Q: The target is a toxin from Acidobacteriota, possibly just one domain of it: MRTIKVAATATEDLQEIWAYVAQHDTQAANKLIKEITGKFALLRDFPQTGREQYKLLVNLRSFAVKDYLIFYQPFADRIEILRVLHGSRDIESIFDSFLDSL

The starting binder is a nanobody, numbered sequentially along its chain: EVQLVESGGGLVQAGESLRLSCAASGSVSNIKVSGWYRQPPGKQREGVAAIDSSGLLFYAESVKGRFAISKANAKNTVYLQMNSLRPEDTAVYYCKVLIDDDIYWGQGTQVTVSS

Folding the sequences together gives this model.
């Protein structure tokens, strides 16, 4: 079975999402994170389910959970969760900055 | 305690259809995900199809368009309709159910597709 690798950037994204929602409702924040992270096993087992995002990064796919997008790369032995971003954010600019970083 | 009972496997000719059923019984509370996995001879177990509590469908690329997963929530039962079967679909098929945070597996049903 494939493994799941969660990048530090995705962990930081999840923490930011939690903090944003928890300002008003900590139980809702916990439920949302569990719903998002609960999809990681399905993406591991069905890695081609997500939409191809080759214009952002090679071998990148995205999958929507509520208002959020899970960005991941599937490999033969694992999936790597790279980012979890709200769909209203400027996704292209975020990935352009990532690719241009030193 | 939860028990899963698979049925519907068997021996068929290539091009034929089968329908698998998996009924969950016992302390069945909140099914989050139901799915089918298979283990071909000499290979590792692989995902075939899954359906989550919202009705979202997941398929392995090799079965997309040929297999259809569905569920009957009132019966706590998940189905796999397998059309246009090929010899490479030969495997032991397992039902998998996620109830709350616990994973349950069926004991498996053999599907054999002869050419």

A: All the structures here are computer models, and the binding outcomes are predictions drawn from them rather than measurements.

Q: The first candidate is Ala50Trp/Asp101Lys. The binder's Ala50, in CDR2, rests against target Phe46, and its Asp101, in CDR3, forms a salt bridge with target Lys34. Is this predicted to be a stronger binder than the starting design, or a weaker one?

A: A much weaker one, with no reliable placement on the target. Tryptophan may crowd Phe46 and lysine may repel Lys34, but their effects can't be separated here. The starting design remains the template, the best so far and the base for further mutations.

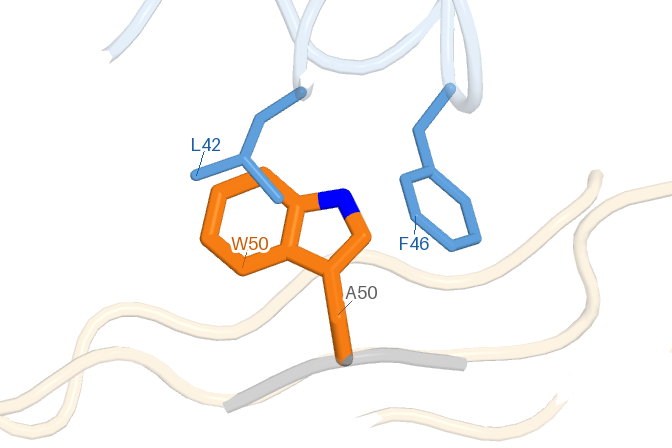
Ala50Trp, laid onto the earlier design's pose, near target Leu42 and Phe46, with the old side chain gray, the new one orange and target residues blue. The close-ups each come from a single predicted structure, whose polar contacts are dashed; the description keeps to bonds found in a majority of the models.

Q: Next is Phe58Val/Tyr59Phe, in CDR2. Phe58 lies against target Leu42, Phe46, Thr49 and Phe63, while Tyr59 only grazes Phe46. Does this make the modelled association less stable?

A: Yes, less stable, and the binding arrangement becomes uncertain. Valine probably covers too little of that mostly hydrophobic patch, though removing the Tyr59 hydroxyl could also contribute. The template stays.

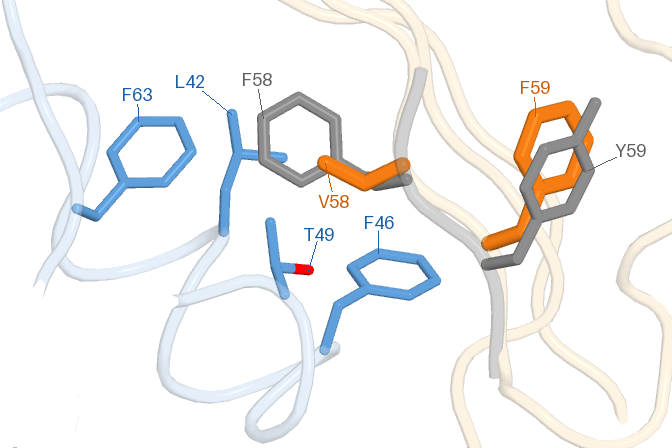
Phe58Val/Tyr59Phe with target Leu42, Phe46, Thr49 and Phe63.

Q: Asp101Trp replaces the binder's salt-bridge partner for target Lys34. Is it predicted to be a poorer binder than the template?

A: Yes, far poorer, and the model can't settle on how it docks. A large, uncharged ring apparently suits the space beside this lysine badly, whether through bulk or lost charge. Asp101 is kept.

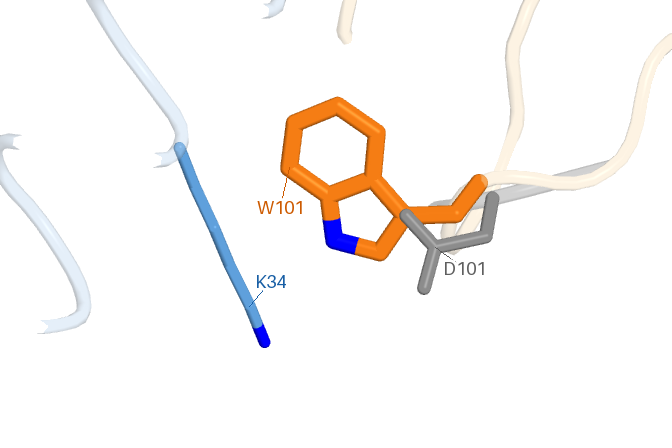
Asp101Trp with target Lys34.

Q: Leu56, in CDR2, sits against target Phe63. Rank Leu56Asn against the template: which is predicted to bind more strongly?

A: The candidate appears stronger and becomes the template. Asn56 still touches Phe63, so the contacts don't explain the gain. Perhaps a small amide is more comfortable than leucine in a partly exposed spot.

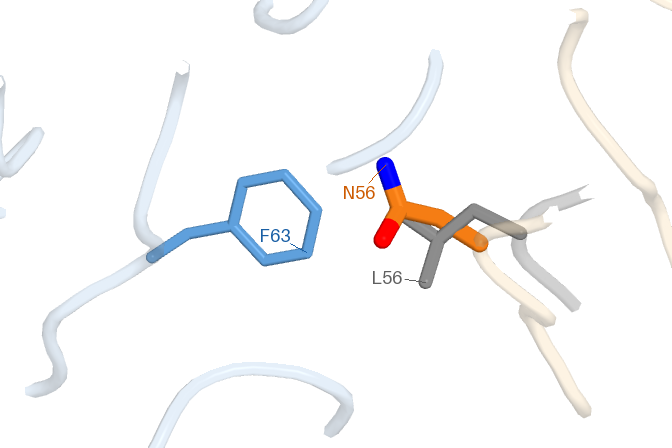
Leu56Asn with target Phe63.

Q: Now Val33Ser/Phe58Tyr. Val33, in CDR1, contacts target Leu42, and Phe58 covers the patch around target Phe46. Does the prediction describe a stronger binder or a weaker one?

A: A much weaker one, so neither mutation is kept. Ser33 has no consistent contact, while Tyr58 retains all four of phenylalanine's neighbours. The cost could come from losing valine's contact, from pushing a hydroxyl into a greasy patch, or from both.

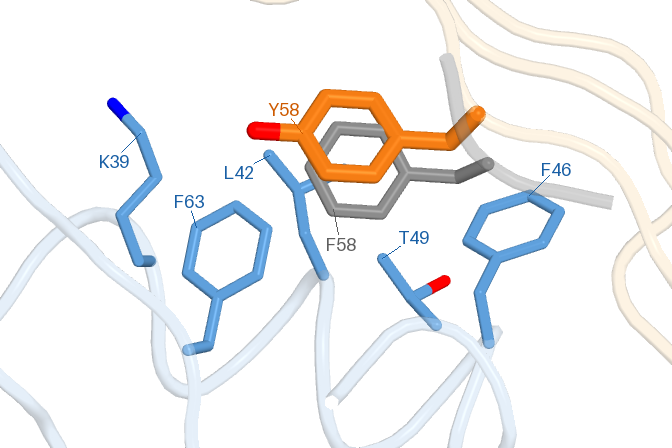
Phe58Tyr with target Lys39, Leu42, Phe46, Thr49 and Phe63.

Q: Phe58Ile changes only the ring that meets target Leu42, Phe46, Thr49 and Phe63. Is the association predicted to become less stable?

A: Yes, much less, with no dependable docked structure. Isoleucine is also hydrophobic, so the patch seems to need the reach and flat face of the ring too. The template keeps Phe58.

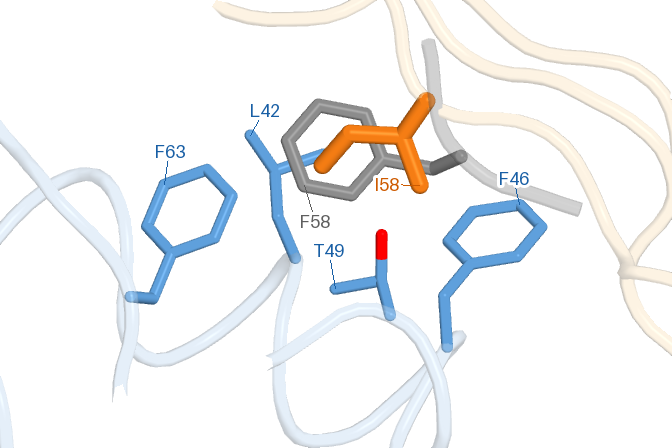
Phe58Ile with target Leu42, Phe46, Thr49 and Phe63.

Q: In CDR2, Ser54 brushes target Glu35 and Leu57 brushes target Thr49. Is Ser54Ala/Leu57Val expected to be a poorer binder?

A: Yes, poorer, and it is set aside. Neither new residue keeps a regular contact with the target. Such faint contacts explain little, so a change in the loop's shape may be involved, from either mutation.

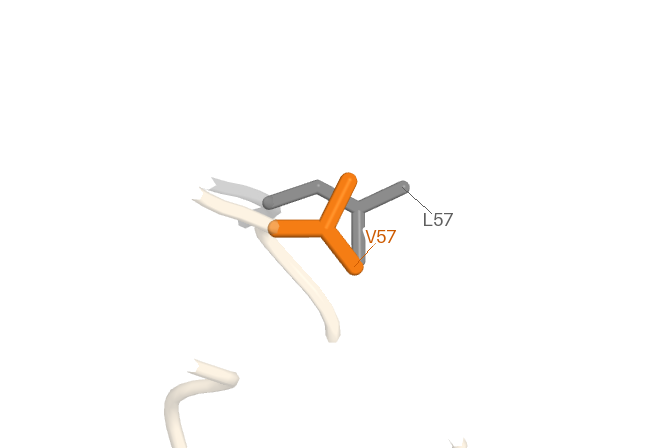
Leu57Val, with no target residue close enough to be drawn.

Q: Ala50Val/Asn56Gln enlarges the binder residues that touch target Phe46 and Phe63, respectively. Which ranks higher in predicted binding, candidate or template?

A: The template, by a wide margin, so it stays. The candidate finds no convincing position on the target. A branched valine may not fit against Phe46, although the longer glutamine could share the blame.

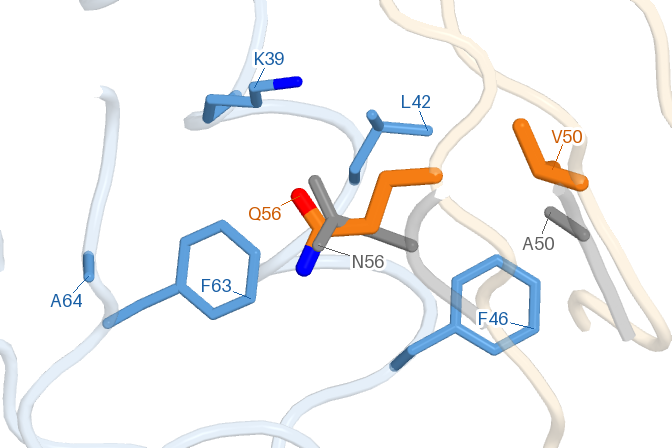
Ala50Val/Asn56Gln with target Lys39, Leu42, Phe46, Phe63 and Ala64.

Q: Asp101Glu lengthens the acid that pairs with target Lys34. Is the modelled binder stronger or weaker?

A: Neither; it is about equivalent, and the template keeps aspartate. Glu101 only skims Lys34, so a close salt bridge seems dispensable. Given the tryptophan result, what matters may be a negative charge nearby or simply modest size.

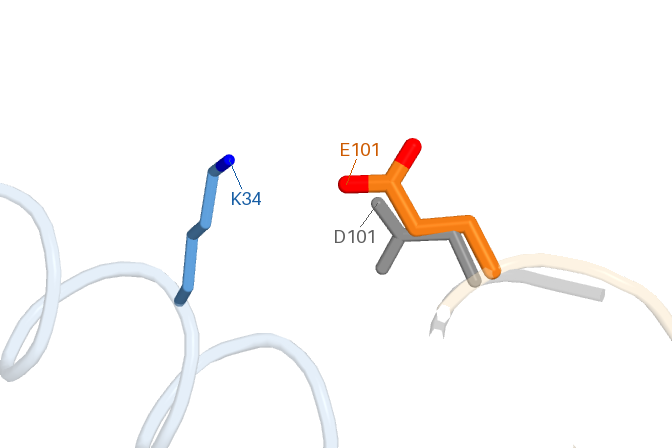
Asp101Glu with target Lys34.

Q: Leu57Phe puts a ring where leucine makes glancing contact with target Thr49. Does it destabilize the predicted complex?

A: No, stability is about the same, and the template is unchanged. Phe57 touches Thr49 just as lightly, which suggests that the extra bulk points mostly away from the target.

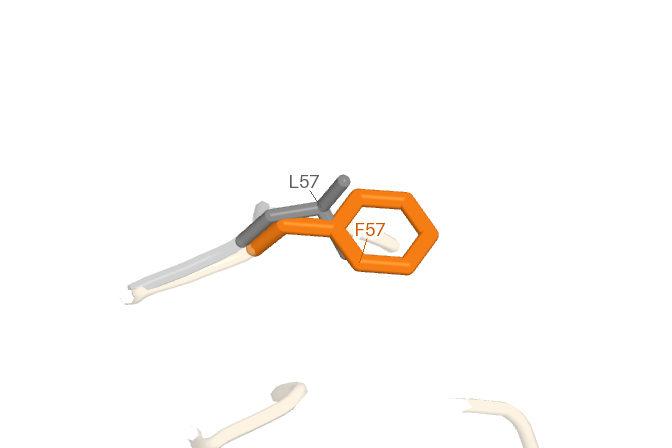
Leu57Phe, with no target residue near enough to show.

Q: Next comes Ser53Asn/Ser54Asp, in CDR2. Ser53 has no regular partner, and Ser54 grazes target Glu35. Is this predicted to bind more poorly than the template?

A: No, it binds better in the model and becomes the template. Asp54 forms a salt bridge with target Lys39, which already pairs with the binder's Asp52. That added attraction is the likely reason, though Asn53, still without a steady contact, could be helping the loop.

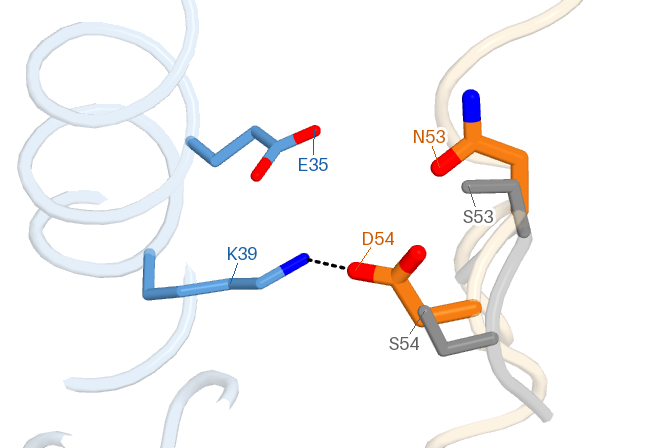
Ser53Asn/Ser54Asp with target Glu35 and Lys39.

Q: Asp54Gly removes the side chain that now pairs with target Lys39. How does its predicted binding rank against the template's?

A: The template binds more strongly in the model and is retained. Gly54 makes no lasting contact, and the binder's Asn56 also loses its hold on target Phe63. Aspartate may therefore both attract the lysine and steady the loop, while glycine lets it loosen.

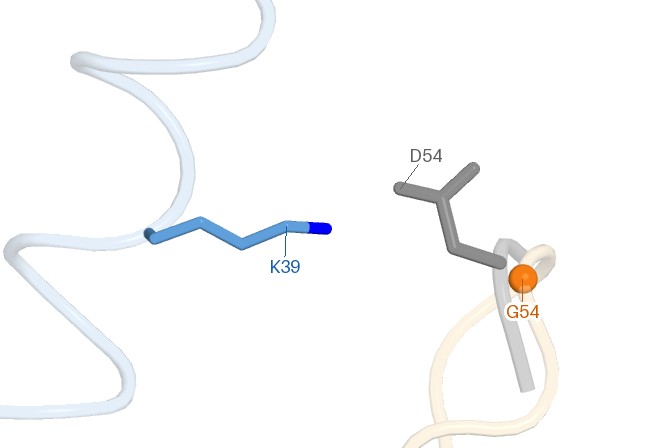
Asp54Gly with target Lys39.

Q: Phe58Trp puts a larger ring against target Leu42, Phe46, Thr49 and Phe63. Which describes the prediction, stronger or weaker?

A: Much weaker, with no trustworthy arrangement of the complex, so it is dropped. Being aromatic is apparently not enough; the double ring is probably too big for the space.

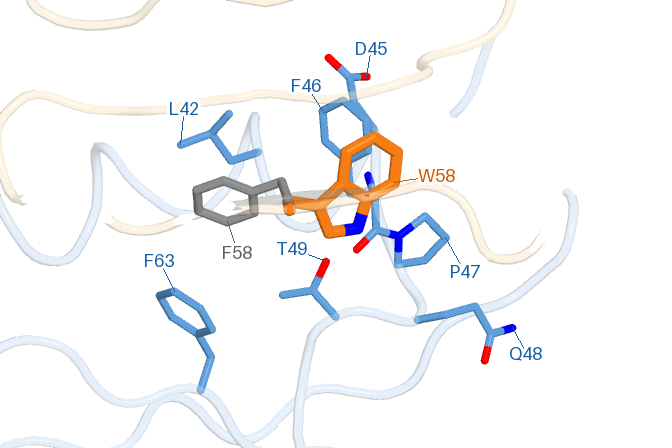
Phe58Trp, laid onto the earlier design's pose, near target residues including Leu42, Phe46, Thr49 and Phe63.

Q: Asp52, in CDR2, forms a salt bridge with target Lys39. Does Asp52Gln make the computed association less stable?

A: Yes, far less, and the docking becomes unclear. Glutamine is neutral and longer, and the neighbouring Asp54 doesn't compensate. This suggests that a short acid at 52 is an anchor, and the template keeps it.

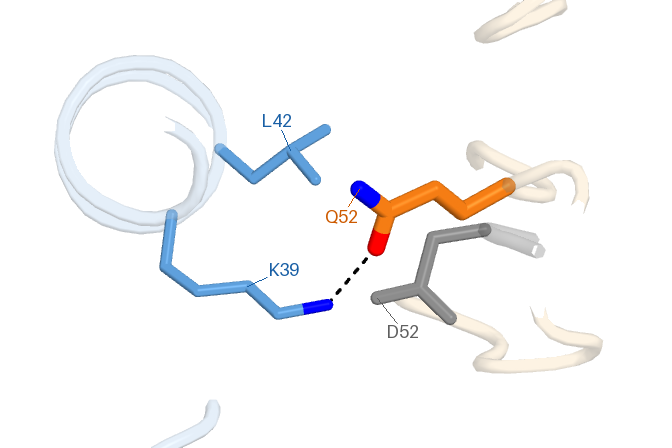
Asp52Gln with target Lys39 and Leu42.

Q: Phe58His offers target Leu42, Phe46, Thr49 and Phe63 a smaller, polar ring in place of phenylalanine. Is it predicted to be a poorer binder?

A: Yes, much poorer, without a well-defined binding mode. Histidine's nitrogens favor water or hydrogen-bond partners, which this patch probably supplies poorly. Phe58 stays.

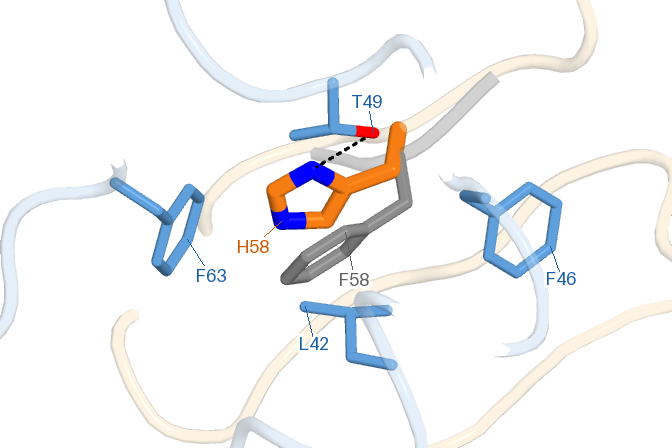
Phe58His with target Leu42, Phe46, Thr49 and Phe63.

Q: Ala50Trp now comes alone, replacing the methyl group that meets target Phe46. Which is expected to bind more strongly, this candidate or the template?

A: The template, by far, and it stands. The candidate can't be placed with any assurance, even with Asp101 intact. The binder probably lies so close to Phe46 here that only a very small side chain fits, which would also suit the earlier valine result.

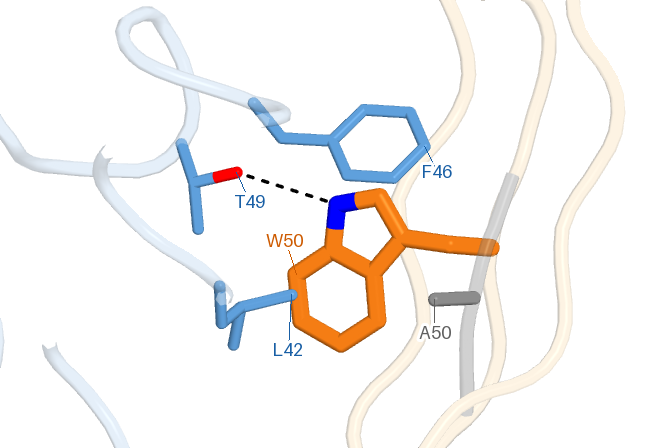
Ala50Trp with target Leu42, Phe46 and Thr49.

Q: Consider Asn56Met/Lys96Tyr. Asn56 touches target Phe63, and Lys96, in CDR3, sits near the like charge of target Arg44. Is the predicted binder stronger or weaker?

A: Much weaker, so both mutations are discarded. Met56 still meets Phe63, and Tyr96 lightly touches target Leu42. The like-charge pairing is gone, so the contacts don't account for the drop. Tyrosine's bulk or a longer chain at 56 could be responsible.

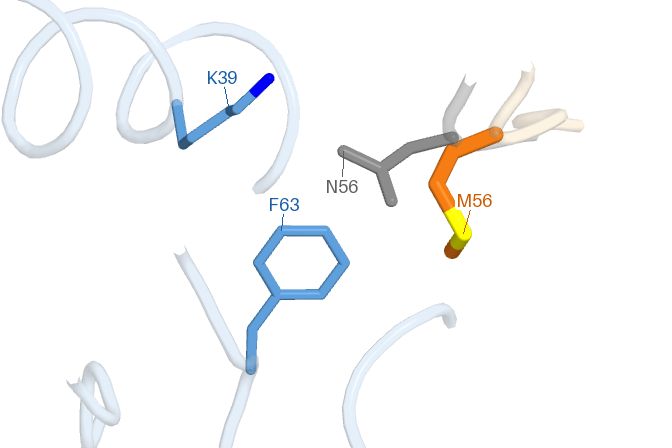
Asn56Met with target Lys39 and Phe63.

Q: Val33Ser, by itself, changes the CDR1 residue lying against target Leu42. Does the modelled association become less stable?

A: No, it becomes more stable, and this is the new template. Ser33 only just reaches Leu42, so added contact isn't the reason; a smaller residue may let its neighbours seat better. The result also points to Phe58Tyr as the likely problem in the earlier pair, though the template has changed since then.

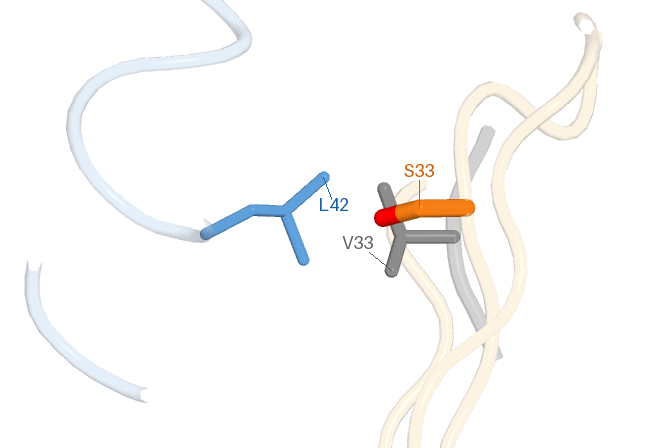
Val33Ser with target Leu42.

Q: Ser29, in CDR1, has no consistent contact with the target. Is Ser29Asp predicted to be a poorer binder?

A: No, an equivalent one, and it isn't adopted. Asp29 finds no partner either, so its charge is probably too far from the target to matter.

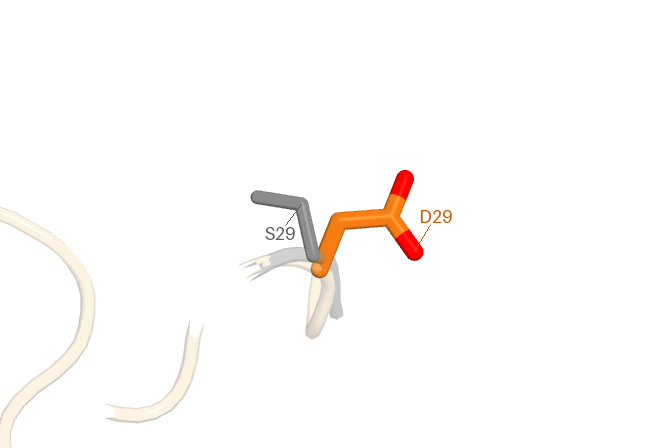
Ser29Asp, with no target residue within drawing range.

Q: Which design is best overall?

A: The one carrying Val33Ser/Ser53Asn/Ser54Asp/Leu56Asn. It is predicted to bind far better than the starting design, although confidence in its modelled interface is only moderate.

Its sequence is: EVQLVESGGGLVQAGESLRLSCAASGSVSNIKSSGWYRQPPGKQREGVAAIDNDGNLFYAESVKGRFAISKANAKNTVYLQMNSLRPEDTAVYYCKVLIDDDIYWGQGTQVTVSS

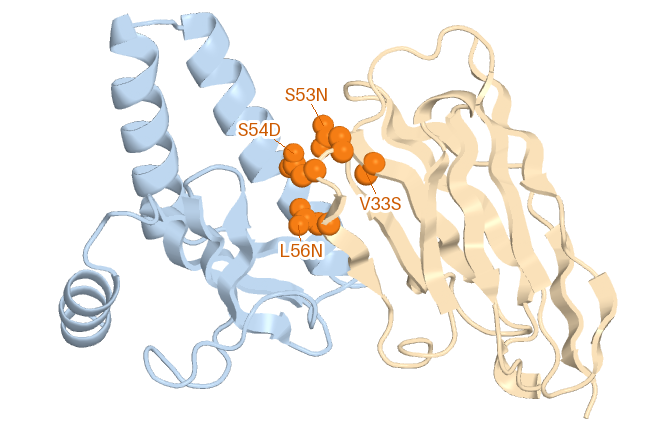
The whole final complex, with the target pale blue, the binder pale orange and the side chains that differ from the start as orange spheres.

Q: What does this target want from a binder?

A: The predictions favor a close fit to the patch formed by target Leu42, Phe46, Thr49 and Phe63. That means phenylalanine at binder position 58, where every candidate with a replacement fares worse, and a tiny alanine at 50. Around them, serine is preferred to valine at 33, and asparagine to leucine at 56.

They also favor acids facing the target's lysines: Asp52 and Asp54 for Lys39, and aspartate or glutamate at 101 near Lys34. In the binder's framework, Tyr37 hydrogen-bonds to target Asp45, Gln44 hydrogen-bonds to the backbone of target Met1, and Glu61 rests against target Gln48, though no candidate tests these contacts.

The changes to avoid, according to the models, are bulk at 50, tryptophan at 101, a different size or added polarity at 58, and loss of the acid at 52 or 54.